Interviewer: A tryptophan stands out at this site, on a cystatin domain-containing protein from Percomorphaceae fish. Our starting point is a 69-residue minibinder.

The target: MMGLRTLLLVSLFAALEPMLAAGSHRGRSMPGSPVNISREDRGLRRAVLAAAQFFNNQSNDAFLFKPSAVLGAQRQIIKGIRYFVDLEISRTVCRKRDDNNSNLSSCDLQPAGRLQQTIQCHTEVWVISWQNATRTQVFHCRA

The starting binder: MKEEIKKLVRELIKENGGKIFKADLEDFKITVKRSDIDPEEYLIQVVDKDGNKYYGVYYSDQDDLLLYQ

Folding the sequences together gives this model.
Amino acid sequence: MMGLRTLLLVSLFAALEPMLAAGSHRGRSMPGSPVNISREDRGLRRAVLAAAQFFNNQSNDAFLFKPSAVLGAQRQIIKGIRYFVDLEISRTVCRKRDDNNSNLSSCDLQPAGRLQQTIQCHTEVWVISWQNATRTQVFHCRA
Amino acid sequence: MKEEIKKLVRELIKENGGKIFKADLEDFKITVKRSDIDPEEYLIQVVDKDGNKYYGVYYSDQDDLLLYQ
Repeated sequence: MMGLRTLLLVSLFAALEPMLAAGSHRGRSMPGSPVNISREDRGLRRAVLAAAQFFNNQSNDAFLFKPSAVLGAQRQIIKGIRYFVDLEISRTVCRKRDDNNSNLSSCDLQPAGRLQQTIQCHTEVWVISWQNATRTQVFHCRA
Repeated sequence: MKEEIKKLVRELIKENGGKIFKADLEDFKITVKRSDIDPEEYLIQVVDKDGNKYYGVYYSDQDDLLLYQ
């Protein structure tokens, strides 16, 4: 009797369809269609952060920008996870010269005033989590 | 298969405190790595007994598993 936690899990796994459905997994993996996801989806954190860092690497602004809102998101399974995100990025109080672009979460947003700026952007970021890799494939903002 | 692996990952997380943990079961091998970036993110590799490899991510606060080949 496989009643231990590991043996029980093996029994559940062995009794479930993975063996009988294994044939369906032998073909080449095809990309799924993009699906809408919650703006609170945890995978978005990595994607929107990468997009803001990508913007900051190209920007000539004196300050770093960080994600400030997700307006809409989809994900697609394609040998990894591609996120399609409409977002806002906003200027922070952290100066580009003085601060590390890898520490955006610690940067406060500019208060209301002349330095406040929010930009609407679209980004598509491919994430290969096992390899700790991200690739910003599409990034553009409204003027 | 997705729900079965999710249940196993939850149990492995409870039983292991290390950065990387593995289970070598009769039907498959699973490796789970804790993310360096997000404490709720777990990186997944599964190898079934036919040698097919699956990769993915589990988010423990949302109980959400994404798998792909």

What surrounds that tryptophan?

Designer: The target's Trp130 lies near three helical arginines, Arg42, Arg45 and Arg46, and a stretch carrying Ile77, Ile78 and Ile81. All structures and outcomes here are predictions from modelled complexes, not measurements. Each mutant is compared with the parent, the best design so far.

Interviewer: Which way does affinity move with aspartate in place of Glu4, valine in place of Leu8 and tyrosine in place of Glu15?

Designer: Downward, by prediction. These binder helix positions make no steady target contact before or after, yet the binder's Ser35 loses its hydrogen bond to target Arg46. Aspartate and valine suit helices poorly, so the effect may be indirect.

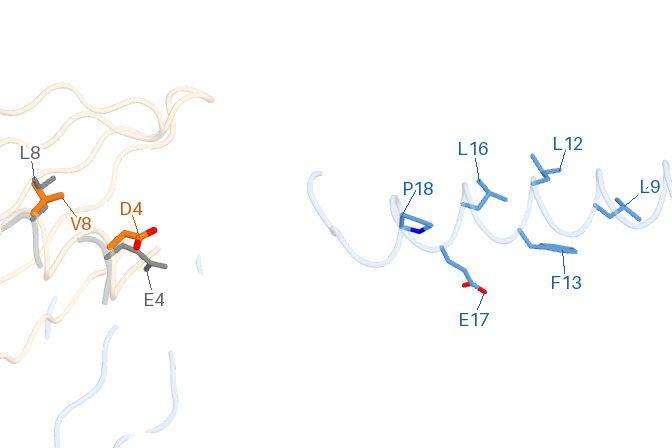
Aspartate at 4 and valine at 8 with target Leu9, Leu12 and Phe13; old side chains are gray, new ones orange and target residues blue. In every panel, a dashed line is a polar contact in that particular model; some don't hold up in repeat predictions, and the text doesn't count them.

Interviewer: Do asparagine in place of Asp27 and glutamate in place of Gln45 make the binder stickier?

Designer: It is predicted to be about equally sticky, so the parent stays. The pose shifts, and the previously uninvolved loop position 27 just grazes target Leu9. Glutamate rests against the target's Trp130 as glutamine did.

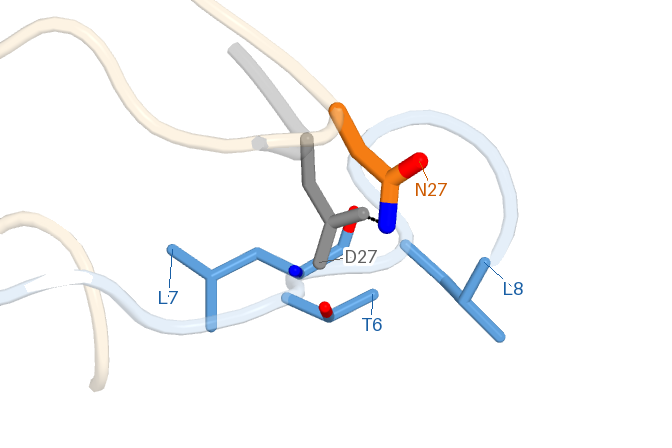
Asparagine at 27 with target Thr6, Leu7 and Leu8, the old binder laid onto the new pose.

Interviewer: Is isoleucine in place of Leu8, with lysine in place of Glu26, worth it?

Designer: Not for binding; little change is expected, and neither is kept. Both positions lack steady target contact before and after, which may be why even a charge reversal passes unnoticed.

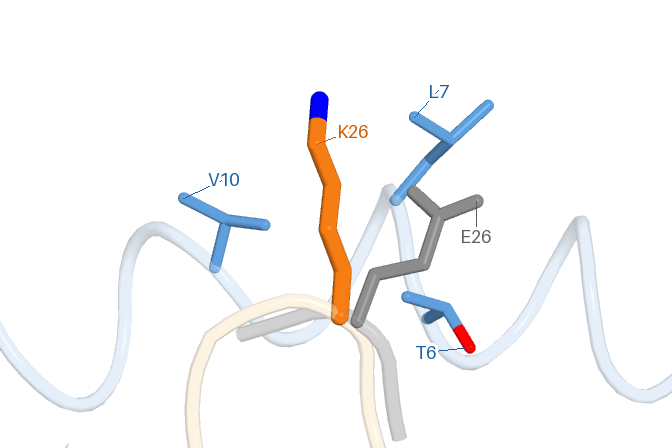
Lysine at 26 with target Thr6, Leu7 and Val10, the old binder laid onto the new pose.

Interviewer: Should I prioritize lysine in place of Glu11, lysine in place of Glu26 and tyrosine in place of Ile37?

Designer: Yes, predicted binding rises, and this becomes the parent. Isoleucine, in a binder loop, touched only target Arg46. In a shifted pose, tyrosine lies against the target's Arg46 and Leu49 and hydrogen-bonds to the backbone of its Arg45 and Arg46. The lysines make no steady contact, so the ring's reach is the likeliest explanation, though it isn't tested alone.

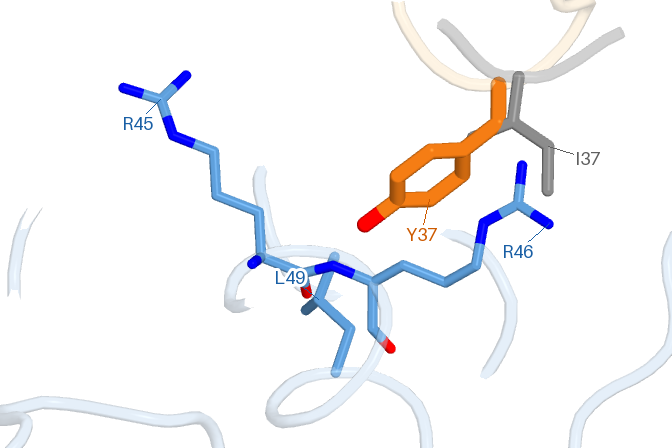
Tyrosine at 37 with target Arg45, Arg46 and Leu49.

Interviewer: With arginine in place of Glu41 and aspartate in place of Asn52, does it bind more tightly or more loosely?

Designer: Far more loosely, the prediction says, with no reliable placement on the target. The binder's Glu41, on a strand, formed a salt bridge with target Arg46, whereas Asn52 had no steady contact. Arginine would bring like charges together, a plausible cause.

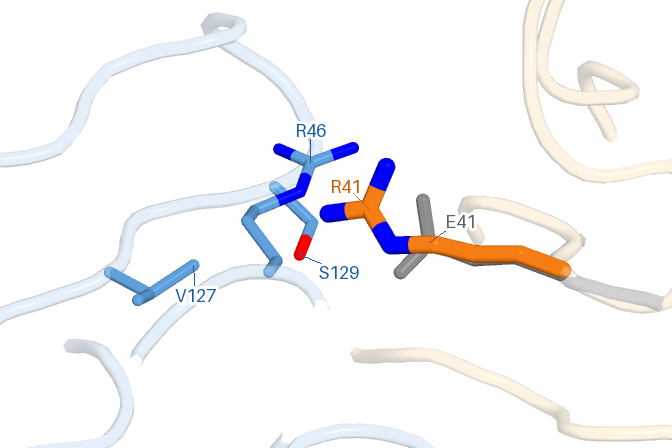
Arginine at 41 with target Arg46, Val127 and Ser129, the mutant laid onto the parent's pose.

Interviewer: Are isoleucine in place of Lys33, aspartate in place of Glu41 and alanine in place of Tyr55 favourable or unfavourable?

Designer: Strongly unfavourable in the model, which finds no convincing pose. The binder's Lys33 and Tyr55 both leaned on target Trp130, and alanine leaves little to lean with. Aspartate keeps its charge but may be too short to reach target Arg46.

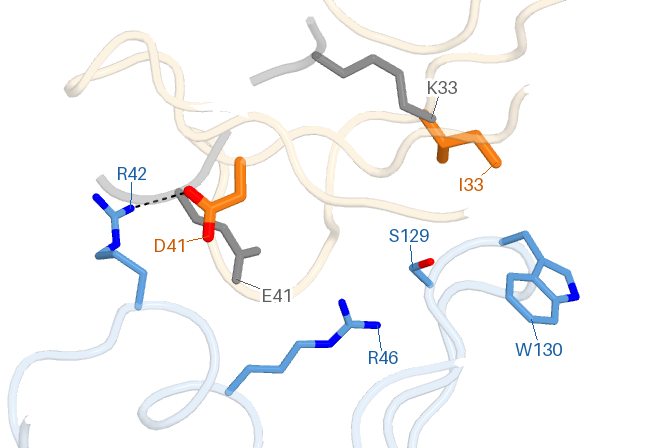
Aspartate at 41 and isoleucine at 33 with target Arg42, Arg46 and Trp130.

Interviewer: Where does affinity go with leucine in place of Glu41, tryptophan in place of Tyr55 and asparagine in place of Asp61?

Designer: Sharply downward, by prediction, and the pose becomes uncertain. The two acids formed salt bridges with the target's Arg46 and Arg42, which neutral replacements cannot do. A bulkier ring at 55 might also crowd target Trp130.

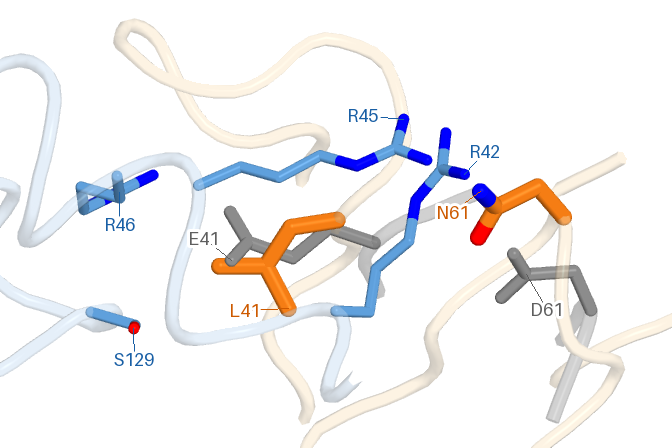
Leucine at 41 and asparagine at 61 with target Arg42 and Arg46, the mutant laid onto the parent's pose.

Interviewer: Is it stickier with asparagine in place of Tyr37, serine in place of Asn52 and leucine in place of Tyr68?

Designer: No, it is predicted to be much less sticky, without a dependable pose. Position 52 had no steady contact, but two loop rings go at once: one against target Arg46 and Leu49, the other against target Ile77, Lys79 and Gly80. Smaller side chains probably cover those surfaces less well.

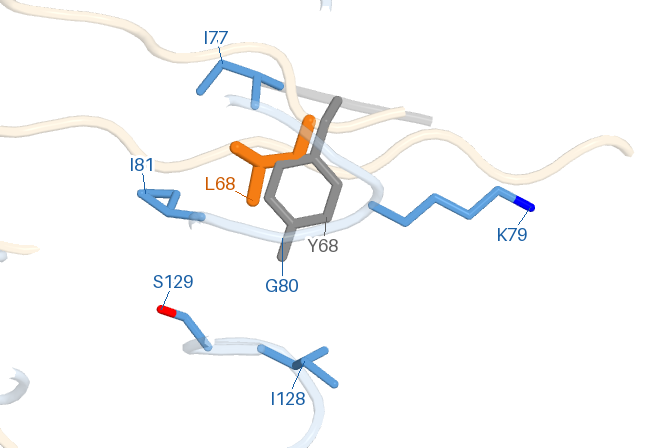
Leucine at 68 with target Ile77, Lys79, Gly80 and Ile81.

Interviewer: I'm considering lysine in place of Asp38 and lysine in place of Tyr59. Worth it?

Designer: Probably not; predicted binding falls steeply, and no trustworthy complex emerges. The binder's Asp38 paired with target Arg42, while its Tyr59 lay over that arginine and Gly43. Two positive charges there would probably repel the arginine.

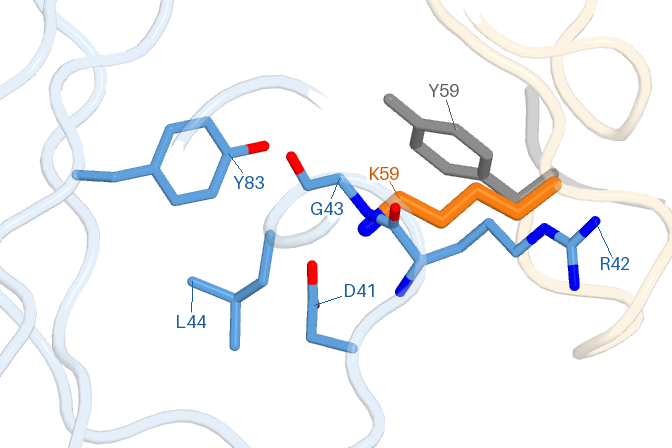
Lysine at 59 with target Asp41, Arg42 and Gly43, the mutant laid onto the parent's pose.

Interviewer: Do arginine in place of Tyr55, arginine in place of Tyr59 and asparagine in place of Gln62 deserve priority?

Designer: No, computed binding drops heavily, leaving no credible pose. The tyrosines covered the target's Trp130, Arg42 and Gly43, and the binder's Gln62 hydrogen-bonded to the backbone of target Glu40 and Arg42. Trading rings for positive charges while shortening that amide could upset all these contacts.

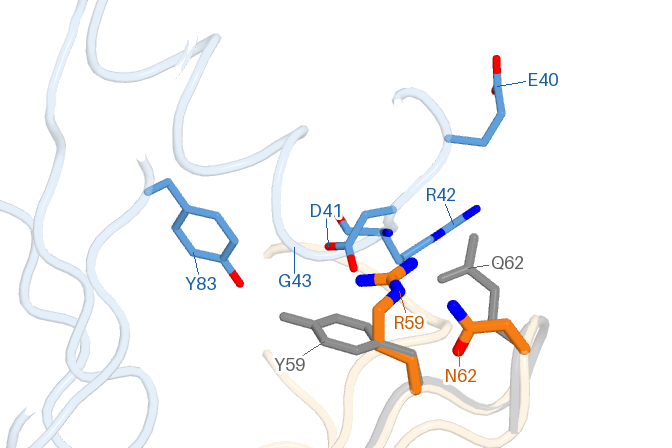
Arginine at 59 and asparagine at 62 with target Glu40, Arg42 and Gly43, the mutant laid onto the parent's pose.

Interviewer: Would phenylalanine in place of Tyr37 and arginine in place of Tyr54 tighten or loosen binding?

Designer: Tighten it, according to the prediction, and both are carried forward. Phenylalanine gives up the backbone hydrogen bonds but nestles against target Arg45, Arg46 and Leu49, suggesting that the ring matters more than the hydroxyl. Position 54 has no steady contact either way. Elsewhere, the binder's Glu41 adds packing against target Arg46, its Tyr68 gains a hydrogen bond to the backbone of target Ser129, and its Gln69 takes over from Tyr68 against target Ile77.

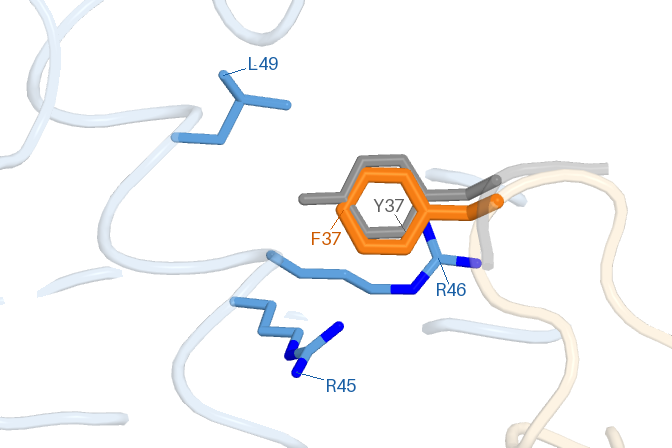
Phenylalanine at 37 with target Arg45, Arg46 and Leu49.

Interviewer: How would you rate arginine in place of Phe37 with valine in place of Leu67?

Designer: Very unfavourable for predicted binding. Arginine finds a hydrogen bond to target Asn132, but loses the ring's contacts with target Arg45 and Leu49 and puts a like charge beside target Arg46. The binder's Ser35 also loses its bond to Arg46. Position 67 only brushes target Ile77 in both designs, so I suspect the arginine.

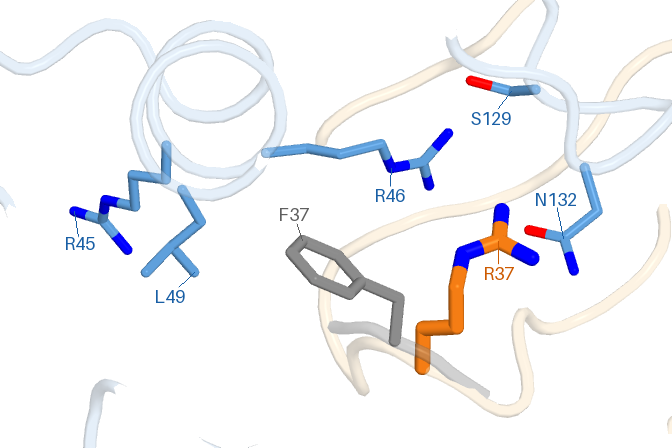
Arginine at 37 with target Arg45, Arg46, Leu49 and Asn132.

Interviewer: Predict the shift for aspartate in place of Ser35, aspartate in place of Glu41 and glutamine in place of Tyr68.

Designer: Affinity likely drops a long way, and no pose is convincing. The binder's Ser35 and Glu41 both held target Arg46, while its Tyr68 covered target Lys79, Gly80 and Ile81. Extra negative charge seems unable to offset the altered geometry or the missing ring.

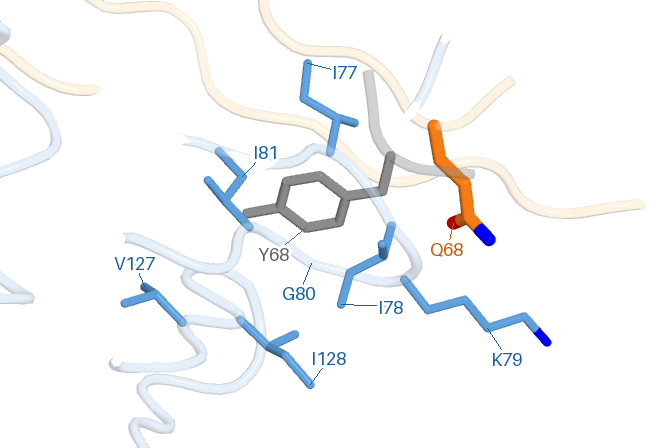
Glutamine at 68 with target Lys79, Gly80 and Ile81, the mutant laid onto the parent's pose.

Interviewer: Do methionine in place of Glu40, arginine in place of Gln45 and valine in place of Gln69 make it stickier?

Designer: Yes, it is predicted to be stickier, and this is the new parent. The partners are unchanged, so contacts alone don't explain it. Binder position 40 still touches target Arg42, and 45 touches target Trp130. Position 69 touches target Ile77 and Ile78, keeping a backbone-to-backbone hydrogen bond with the latter. Valine may suit the isoleucines, and arginine can stack on tryptophan, but no mutation earns individual credit.

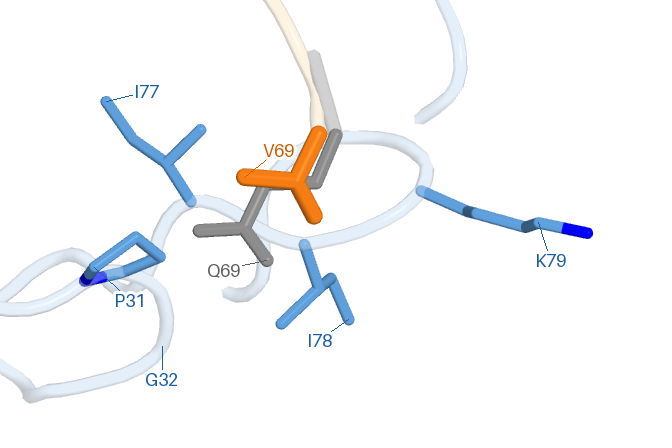
Valine at 69 with target Ile77, Ile78 and Lys79.

Interviewer: Are arginine in place of Phe37, histidine in place of Leu43 and glutamate in place of Asp61 worth making?

Designer: Probably not; a large loss is predicted, with no reliable pose. Arginine again replaces the ring beside target Arg46. Histidine brings polarity where the binder's Leu43 met target Ser129 and Trp130, and a longer acid at 61 may misalign the salt bridge to target Arg42.

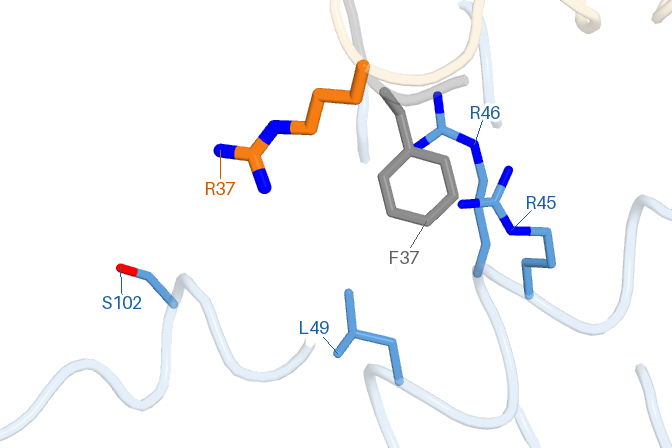
Arginine at 37 with target Arg45, Arg46 and Leu49, the mutant laid onto the parent's pose.

Interviewer: Should asparagine in place of Tyr55, phenylalanine in place of Tyr59 and leucine in place of Asp61 move up my list?

Designer: No, expected binding falls a great deal, and the model cannot place the binder with confidence. Phenylalanine preserves the ring that lay on target Arg42 and Gly43. Losing the ring against target Trp130 and the acid paired with target Arg42 seems more damaging.

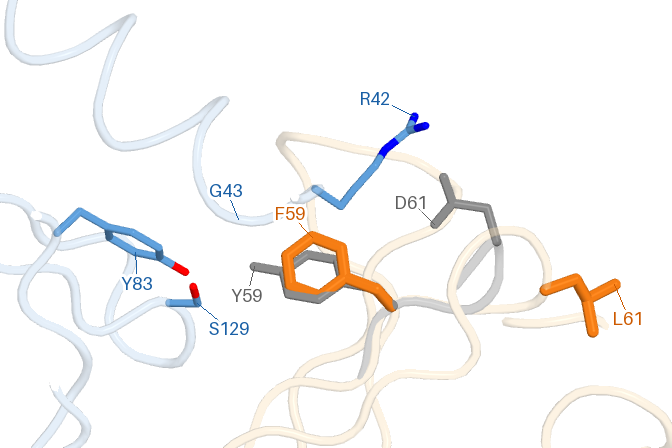
Phenylalanine at 59 and leucine at 61 with target Arg42 and Gly43, the mutant laid onto the parent's pose.

Interviewer: Is binding tighter or looser with tryptophan in place of Asp38 and glutamate in place of Tyr68?

Designer: Much looser, as modelled, and the pose shifts. Tryptophan trades salt bridges with target Arg42 and Arg45 for contacts with target Arg46, Leu49 and Asn132, while the binder's Phe37 loses its hold on the arginines. Glutamate still touches target Lys79 and bonds to the Gly80 backbone, but lets go of Ile81 and Ser129. The new contacts apparently don't repay those lost.

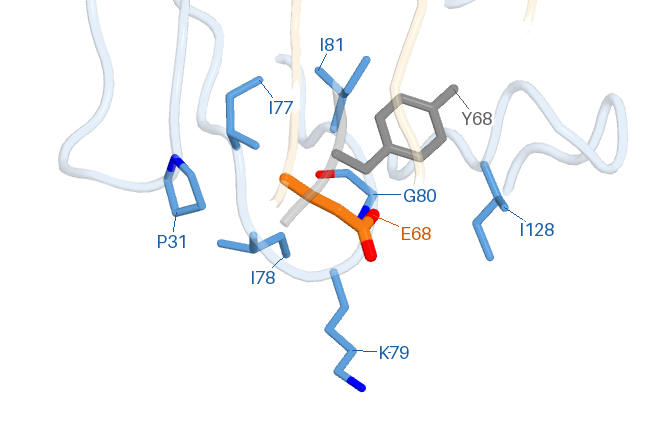
Glutamate at 68 with target Lys79, Gly80 and Ile81.

Interviewer: Favourable or unfavourable: isoleucine in place of Phe37, glutamine in place of Arg45 and glutamine in place of Val69?

Designer: Markedly unfavourable, by prediction. All three restore starting residues. Isoleucine touches only target Arg46, and the binder's Ser35 loses its bond there. Position 45 stays on target Trp130, while 69 keeps its backbone bond but stops packing against target Ile77 and Ile78. Thinner coverage at both patches may explain the fall.

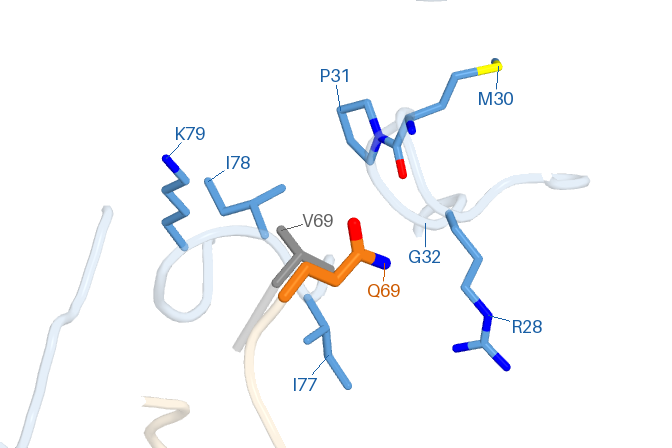
Glutamine at 69 with target Ile77, Ile78 and Lys79.

Interviewer: Which design comes out best overall?

Designer: The one carrying Lys11, Lys26, Phe37, Met40, Arg45, Arg54 and Val69. It is predicted to bind far better than the start, with a confidently modelled interface.

Its sequence: MKEEIKKLVRKLIKENGGKIFKADLKDFKITVKRSDFDPMEYLIRVVDKDGNKRYGVYYSDQDDLLLYV

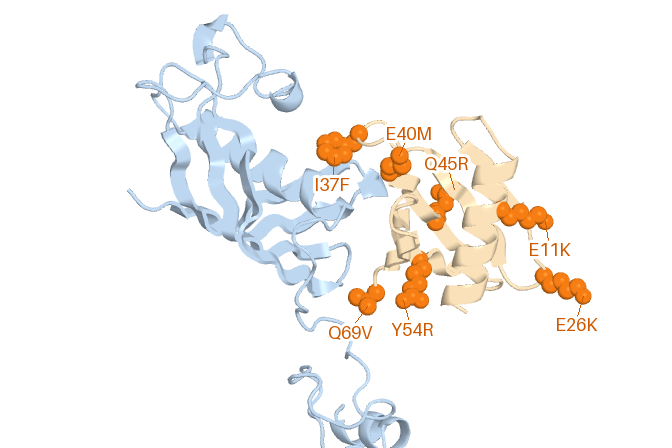
The whole final complex, target pale blue and binder pale orange, with side chains that differ from the start as orange spheres.

Interviewer: So what does this target want from a binder?

Designer: The predictions favor meeting its arginines with well-placed acids and rings. That means binder Asp38, Glu41 and Asp61 for salt bridges, Ser35 and Gln62 for hydrogen bonds, Tyr59 over target Arg42, and an aromatic at 37 reaching target Leu49.

Around target Trp130, they favor keeping the binder's Thr31, Lys33, Leu43 and Tyr55, with arginine acceptable at 45. Along the target's isoleucine stretch, the best design uses hydrophobic Leu66, Tyr68 and Val69, with Asp64 pairing with target Arg75.

They argue against positive charge at binder positions 37, 38, 41 and 59, against resizing or neutralizing the salt-bridging acids, and against giving up the rings at 37, 55 and 68. Because these mutations come in groups, each preference remains an inference.